Mutating an antibody Fv against Acinetobacter Blc

The binder covered a stretch of β-strands on the outer membrane lipoprotein Blc from Acinetobacter. This surface was rich in arginine and lysine, and an adjoining loop presented phenylalanine, leucine and proline. All structures and binding effects described here were computed, and none was measured.

Target sequence: MKRKKLVTVTALAIGLATLAYRKKKHAEHRPHAVDQINLERYLGQWYEIAHLPNYFQKTSSTDTTASYRLNPDQTIAVKNRCLDPKGRVRIAQGTAYAQNKGKSELKVSFLPKGLKWLPCSKGDYWVLRIDPHYQTALVGDGAHKYLWLLSRTPTIAQDTYDSFIATAKEQGFPVEKLHRTQHTRSQ

Starting Fv: VH: EVQLVESGGGLVQPGGSLRLSCAASGFTLSNFFLHWVRQAPGKGLEWIGEILAQGGATNVHEKFKDRFTISVDKAKNSAYLQMNSLRAEDTAVYYCTRDFTPSFSSGGFGVWGQGTLVTVSS VL: DIQLTQSPSSLSASVGDRVTITCRASESLSNYYYSSLQWYQQKPGKAPKLLIYAASKLLSGVPSRFSGSGSGTDFTLTISSLQPEDFATYYCQQVFSNYTFGQGTKLEIK

Co-folded model of the target and the binder:
């Protein structure tokens, strides 16, 4: 009786400590957005260079771009464009909302304003890394589920690619699953 | 006030060329997609193409891309439609328009110019 | 290109009538979040004016007698009580794959 109760209490305490250690380890691997971005320099068109597989992008799509502009109310208009496997243009439009003073942590919504502010209706858009000339950007979420490598040009040097992917790996993203985006059209 | 004004329309012979202008005032053009849309007399609306003025990225409908080119001059806060090898069926009123979606996820053409008439006739 | 077919091509109605105009797309215009369909009003000699976006959302300043509904391939513009200033041509537009307009519906006063 006493040995059984003591072993049970000890096993429970070890289990709780293990759970706390796992939670701490996950928190230490959370992605970090840069402190700030210059939003005006971030606006315009970005080519997708690579992305983690996700439910709304088919890996057979090509020529994926994201374009950002400032709305009069200071929200950010998002226009995503790609070609489907049959070469047809596909467009999705949404709105981005800055979440911090540095404008490096955003939420993106494709829902109309009236359906608004459901907590799960928006995706994270965190700028994890951007070069000083605003030519290459790494964007992801807080749960390591989504990741995009973006460039002002449809191709980038392999050294630049490797450097940005190393940053994503250091922040806990499963970079081995990345798909390189094909670009087939002249700019 | 936010405004778009088209100019440069007129009479041109088949095979000729025209450049249409779209002057923006009350906002910075480079922050927006600008579109060209035409309407032949008594007919419906036909989208020609778009430009994101920042960076100059264009998307012109396949029907027009070998004859029509869209460009922007940031210093003049203006966009242009260069039309070459004009045909009688290109006779239309040409509009420039800005897509506009404040706090909203879908694109719509919220700001239009009054249009400029192009007549292609011998 | 996605084809948009409006019905009817023309319509005569009286002030106070309820008017409906339909727009059918050759393929679905809906994603997980919204339908990529707009409605415009155009009066003779004037540029088009945006009324409805994302199939059902009224642009600020548009009278509440205008409403939009539908999803997938089938969409409707409704004017609940027609006013004299509503005499115009109405266009639907898809923005799912480039930008295509319907052929228009001319609304005339009886």
């Amino acid at each position: 009786m006493k040995r059984k109760k003591l072993v049970t209490v000890t096993a429970l305490a070890i289990g709780l400590a293990t759970l706390a250690y796992r939670k701490k380890k996950h928190a230490e691997h959370r992605p970090h957005a840069v402190d700030q971005i210059n939003l005006e320099r971030y606006l315009g068109q970005w080519y997708e260079i690579a992305h983690l597989p996700n439910y709304f992008q088919k890996t057979s799509s090509t020529d994926t771009t994201a374009s950002y502009r400032l709305n009069p109310d200071q929200t950010i208009a998002v226009k995503n464009r790609c070609l489907d496997p049959k070469g047809r243009v596909r467009i999705a439009q949404g709105t981005a909302y800055a979440q911090n003073k540095g404008k490096s942590e955003l939420k993106v919504s494709f829902l109309p304003k009236g359906l608004k502010w459901l907590p799960c209706s928006k995706g994270d858009y965190w700028v994890l890394r951007i070069d000083p000339h605003y030519q290459t950007a790494l964007v992801g979420d807080g749960a390591h589920k989504y990741l995009w490598l973006l460039s002002r040009t449809p191709t980038i040097a392999q050294d630049t690619y490797d450097s940005f992917i190393a940053t994503a790996k250091e922040q806990g993203f499963p970079v081995e699953k990345l798909h390189r985006t094909q670009h087939t059209r002249s700019q | 006030e936010v405004q778009l004004v088209e100019s440069g329309g007129g009479l041109v012979q088949p095979g000729g060329s025209l450049r249409l202008s779209c002057a923006a005032s009350g906002f910075t053009l480079s922050n927006f997609f600008l579109h060209w849309v035409r309407q032949a007399p008594g007919k419906g609306l036909e989208w020609i193409g778009e430009i994101l003025a920042q960076g100059g990225a264009t998307n012109v409908h396949e029907k027009f891309k070998d004859r029509f080119t869209i460009s922007v001059d940031k210093a003049k806060n203006s966009a242009y439609l260069q039309m070459n090898s004009l045909r009688a069926e290109d006779t239309a009123v040409y509009y420039c328009t800005r897509d506009f979606t404040p706090s909203f996820s879908s694109g719509g053409f919220g700001v239009w110019g009054q249009g400029t008439l192009v007549t292609v006739s011998s | 290109d996605i084809q948009l077919t409006q019905s009817p091509s023309s319509l005569s109605a009286s002030v106070g009538d309820r008017v409906t105009i339909t727009c059918r797309a050759s393929e679905s215009l809906s994603n997980y979040y919204y339908s990529s369909l707009q409605w415009y009003q155009q009066k003779p000699g004037k540029a088009p004016k945006l009324l409805i976006y994302a199939a059902s959302k009224l642009l600020s300043g548009v009278p509440s007698r205008f409403s939009g509904s539908g999803s997938g391939t089938d969409f409707t513009l409704t004017i609940s009580s027609l006013q004299p200033e509503d005499f115009a041509t109405y266009y639907c537009q898809q923005v799912f794959s480039n930008y295509t307009f319907g052929q228009g519906t001319k609304l005339e006063i009886k």

Binder residues are marked HC (heavy chain) or LC (light chain) and numbered sequentially along each chain; unmarked residues belong to the target. Each round was compared with the baseline, the best design up to that point.

Round 1 tested HC F100L in CDR-H3, where the phenylalanine only grazed R69. Predicted binding was greatly reduced, and no reliable pose emerged. So light a contact does not explain the loss, but the ring may have supported the loop's shape.

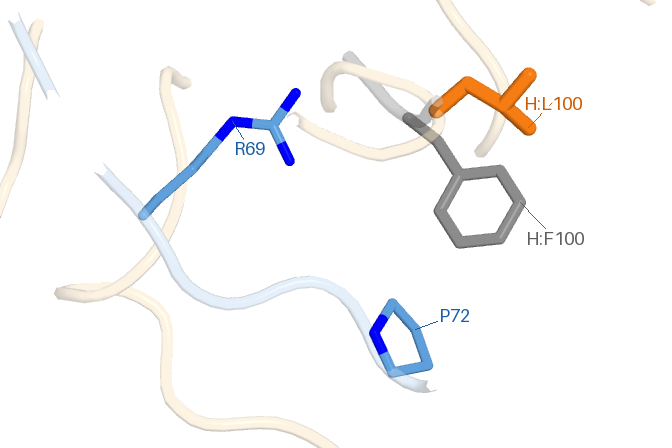
HC F100L near target R69 and P72, with the old side chain in gray, the new one in orange and target residues in blue. Here and below, any dashes link polar atoms that lie close in one sampled model; the text follows the consensus of the predictions, so the two can differ.

In round 2, LC Y33L replaced a CDR-L1 tyrosine that hydrogen-bonded to Y55 and lay against F110 and L111. The variant scored below the baseline and could not be placed with confidence. Leucine lacks both the hydroxyl and the broad ring, which probably suited this hydrophobic patch.

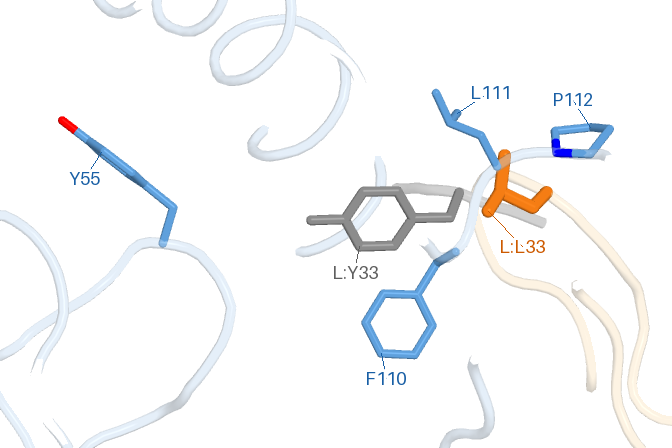
LC Y33L beside target Y55, F110, L111 and P112.

Round 3 combined HC F33W + HC S106D. The CDR-H1 phenylalanine rested on S67 and K79, while the CDR-H3 serine brushed Q93. The pair came out behind in the prediction, with an uncertain pose. Either the larger ring or the new charge could have been responsible.

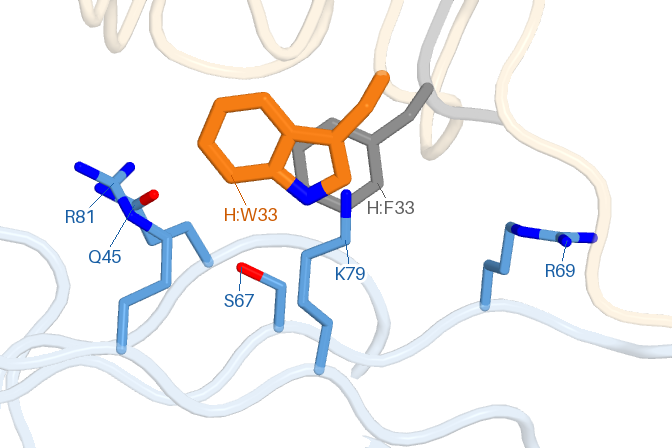
HC F33W among target Q45, S67, R69, K79 and R81.

HC S105G, in round 4, removed a CDR-H3 side chain that made faint contact with Q93 and T95. Predicted binding was improved, and the mutation entered the baseline. The glycine touched Q93, G94 and F110 only lightly, so the benefit may have come from extra backbone freedom or a closer fit.

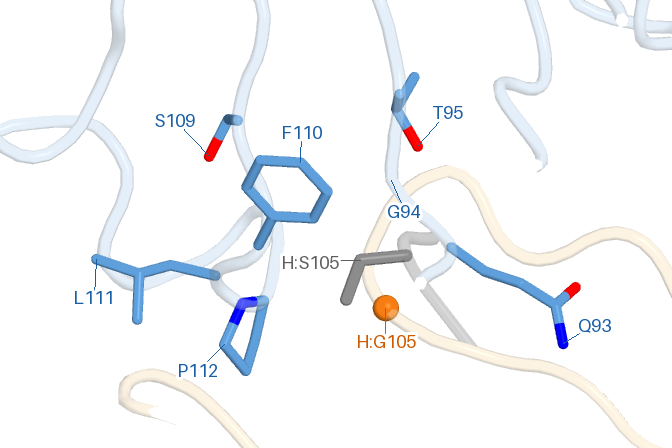
HC S105G with target Q93 to T95 and S109 to P112.

Round 5 tried HC F104Y next door, where the ring packed against L111, P112 and K113. Predicted binding was essentially unchanged, and the phenylalanine stayed. Tyrosine kept the contacts with L111 and P112, suggesting that either ring could cover them and that the hydroxyl added little.

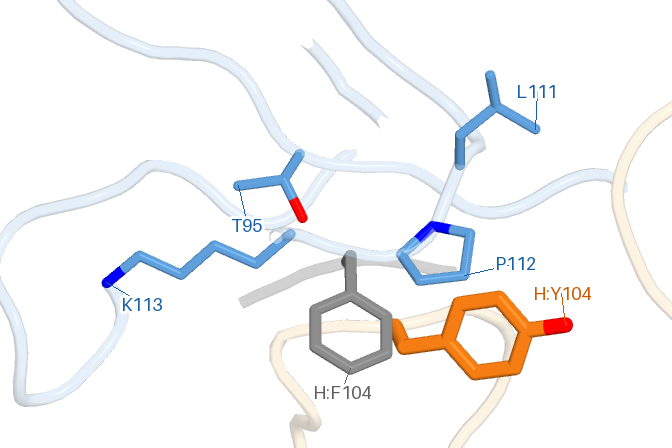
HC F104Y against target L111, P112 and K113.

In round 6, LC N98S shortened a CDR-L3 residue that sat against V89. The result was a predicted loss. Serine scarcely reached V89 and I91, and elsewhere LC Y33 lost its hydrogen bond to Y55 and LC Y34 its packing on F110. The shorter side chain may have left the light chain less firmly seated.

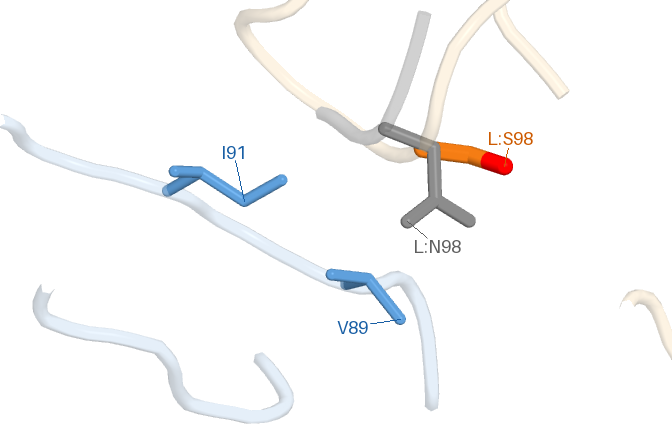
LC N98S near target V89 and I91.

Round 7 made HC D99N, changing a CDR-H3 aspartate that formed a salt bridge with R69. The variant scored far below the baseline and gave no trustworthy pose. Asparagine is nearly the same shape but neutral, so the negative charge was probably what mattered on this basic surface.

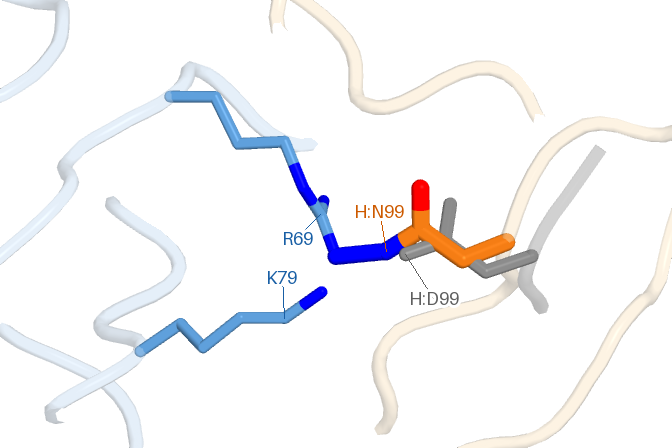
HC D99N facing target R69 and K79.

Round 8 paired HC D99E + LC F96Y. The aspartate was the same partner of R69, and the CDR-L3 phenylalanine packed on R90 while its backbone hydrogen-bonded to that of I91. Together the mutations were predicted to stabilize the complex, and both were carried forward. The glutamate formed a salt bridge with K79 and the tyrosine kept both of the phenylalanine's contacts, although a bridge between HC E62 and R185 disappeared. Charge and ring were thus preserved, but neither mutation could be credited alone.

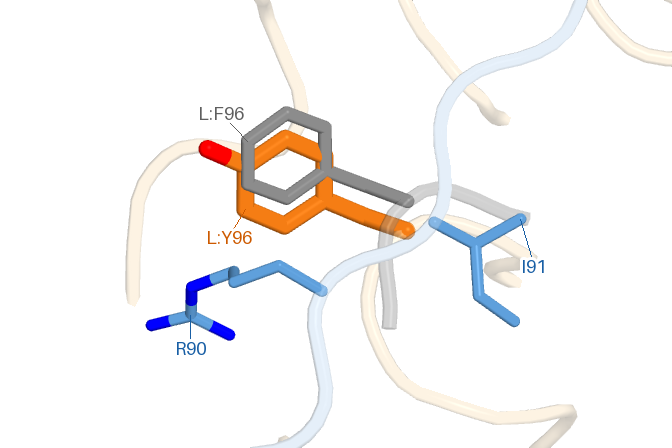
LC F96Y alongside target R90 and I91.

In round 9, LC Y96L + LC N98I replaced the tyrosine lying on R90 and the asparagine lying on V89. This variant fell behind the baseline in the prediction. Isoleucine still packed on V89, and leucine kept the backbone bond to I91 but lost the packing on R90. A flat ring stacks well on arginine, so its removal was a plausible cause, though the isoleucine may have contributed.

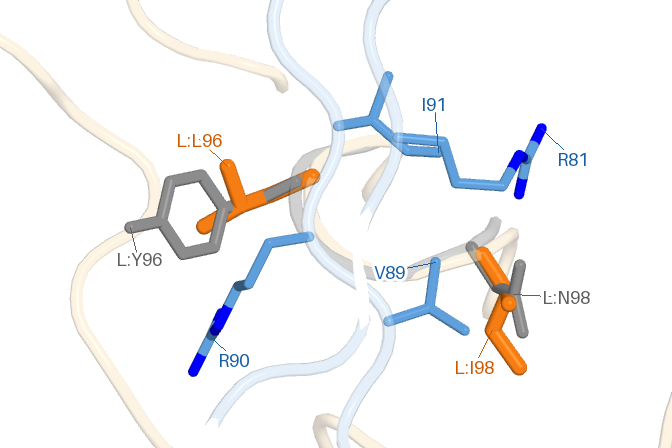
LC Y96L + LC N98I with target R81, V89, R90 and I91.

Round 10 introduced LC N31Q at a CDR-L1 position with no lasting target contact. It scored about level with the baseline and was not kept. The glutamine hydrogen-bonded to the backbone of I91, the bridge from HC E62 to R185 returned, and LC Y32 settled on F110 as LC Y33 shifted from F110 to P112. These contacts apparently rearranged the interface with no net benefit.

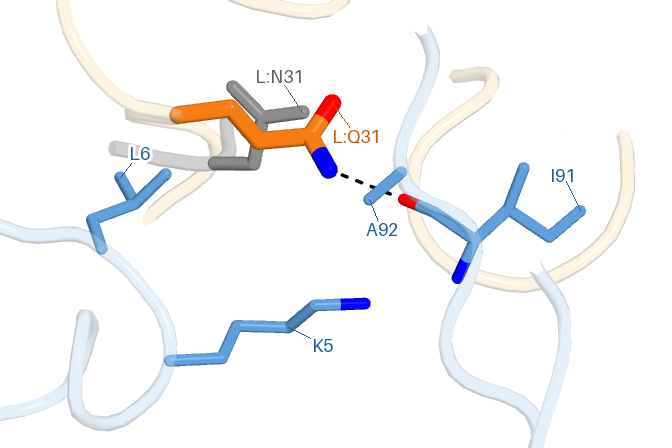
LC N31Q near target K5, L6, I91 and A92.

HC P102A, in round 11, replaced a CDR-H3 proline that only skimmed T95. It brought a large predicted loss. Alanine skimmed T95 too, and HC T101 gained packing on N71 and P72, so the contacts did not account for the result. Proline restricts the backbone and may have held the loop in a favorable shape.

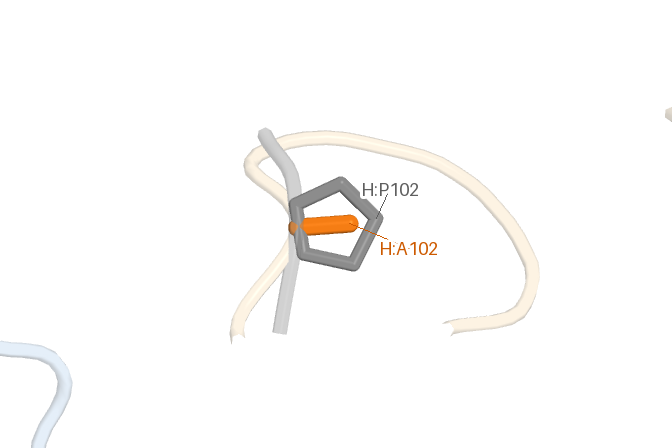
HC P102A, with no target residue close enough to be drawn.

Round 12 tested LC N98D, again at the asparagine resting on V89. Predicted binding was about the same, and the asparagine was retained. Aspartate kept the V89 contact that serine had largely lost and added a salt bridge with R81. The cost of stripping water from the charges may have offset that bridge.

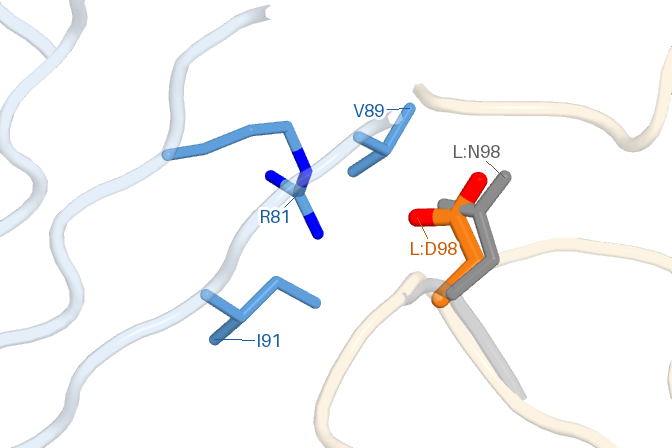
LC N98D with target R81, V89 and I91.

In round 13, HC N59Q lengthened a CDR-H2 residue that both packed on R81 and hydrogen-bonded to it. The prediction showed no clear gain or loss, so the baseline stood. Glutamine kept the packing without the hydrogen bond, which suggested that the bond contributed little.

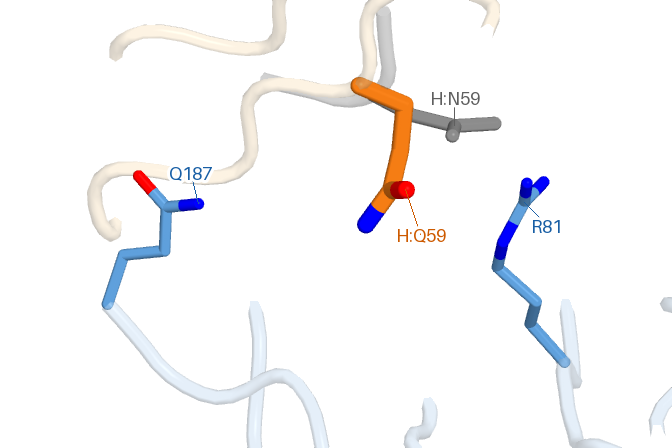
HC N59Q near target R81 and Q187.

Round 14 made LC S97G in CDR-L3, where the serine hydrogen-bonded to the backbone of V89. The variant came out ahead in the prediction and became the baseline. Glycine gave up that bond and only grazed V89 and R90, so the contacts offered no explanation. A more flexible backbone may have let the neighboring residues settle against the strand.

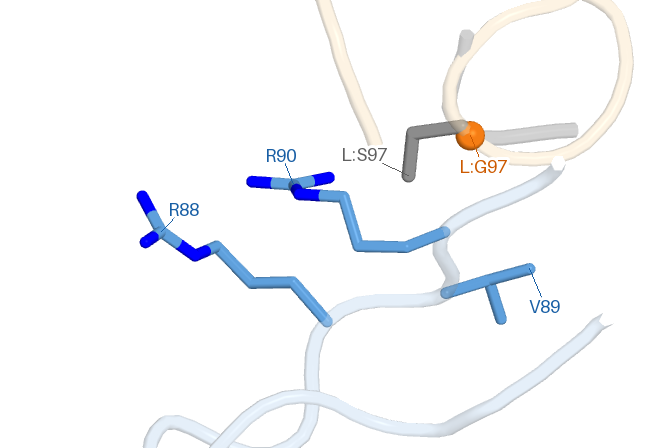
LC S97G beside target R88, V89 and R90.

The best design therefore carried HC D99E + HC S105G + LC F96Y + LC S97G. It scored far above the starting Fv, and its interface was predicted with confidence.

Final Fv: VH: EVQLVESGGGLVQPGGSLRLSCAASGFTLSNFFLHWVRQAPGKGLEWIGEILAQGGATNVHEKFKDRFTISVDKAKNSAYLQMNSLRAEDTAVYYCTREFTPSFGSGGFGVWGQGTLVTVSS VL: DIQLTQSPSSLSASVGDRVTITCRASESLSNYYYSSLQWYQQKPGKAPKLLIYAASKLLSGVPSRFSGSGSGTDFTLTISSLQPEDFATYYCQQVYGNYTFGQGTKLEIK

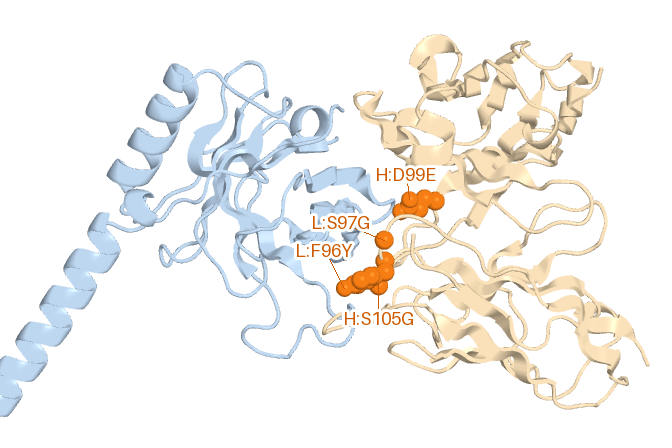
The final complex, with the target in pale blue, the binder in pale orange and the mutated side chains as orange spheres.

The predictions favored a binder that met the basic strands with acidic side chains. An acid at HC 99 paired with R69 or K79, and the final model also had HC E50 bridging to K79 and R81, and LC E27 to R88 and R90. Aromatic rings supplied much of the packing: HC F33 on S67, R69 and K79, LC Y96 on R90, LC Y99 on I91, and LC Y33 and HC F104 on the loop from F110 to P112. Phenylalanine and tyrosine served about equally at HC 104, as did asparagine and aspartate at LC 98. Glycine was preferred to serine at HC 105 and LC 97.

The predictions argued against neutralizing HC 99, putting leucine at LC 33 or shortening LC 98 to serine. They also favored leaving HC F100 and HC P102 in place, although both hardly touched the target. An added hydrogen bond or salt bridge was not by itself enough for a predicted gain.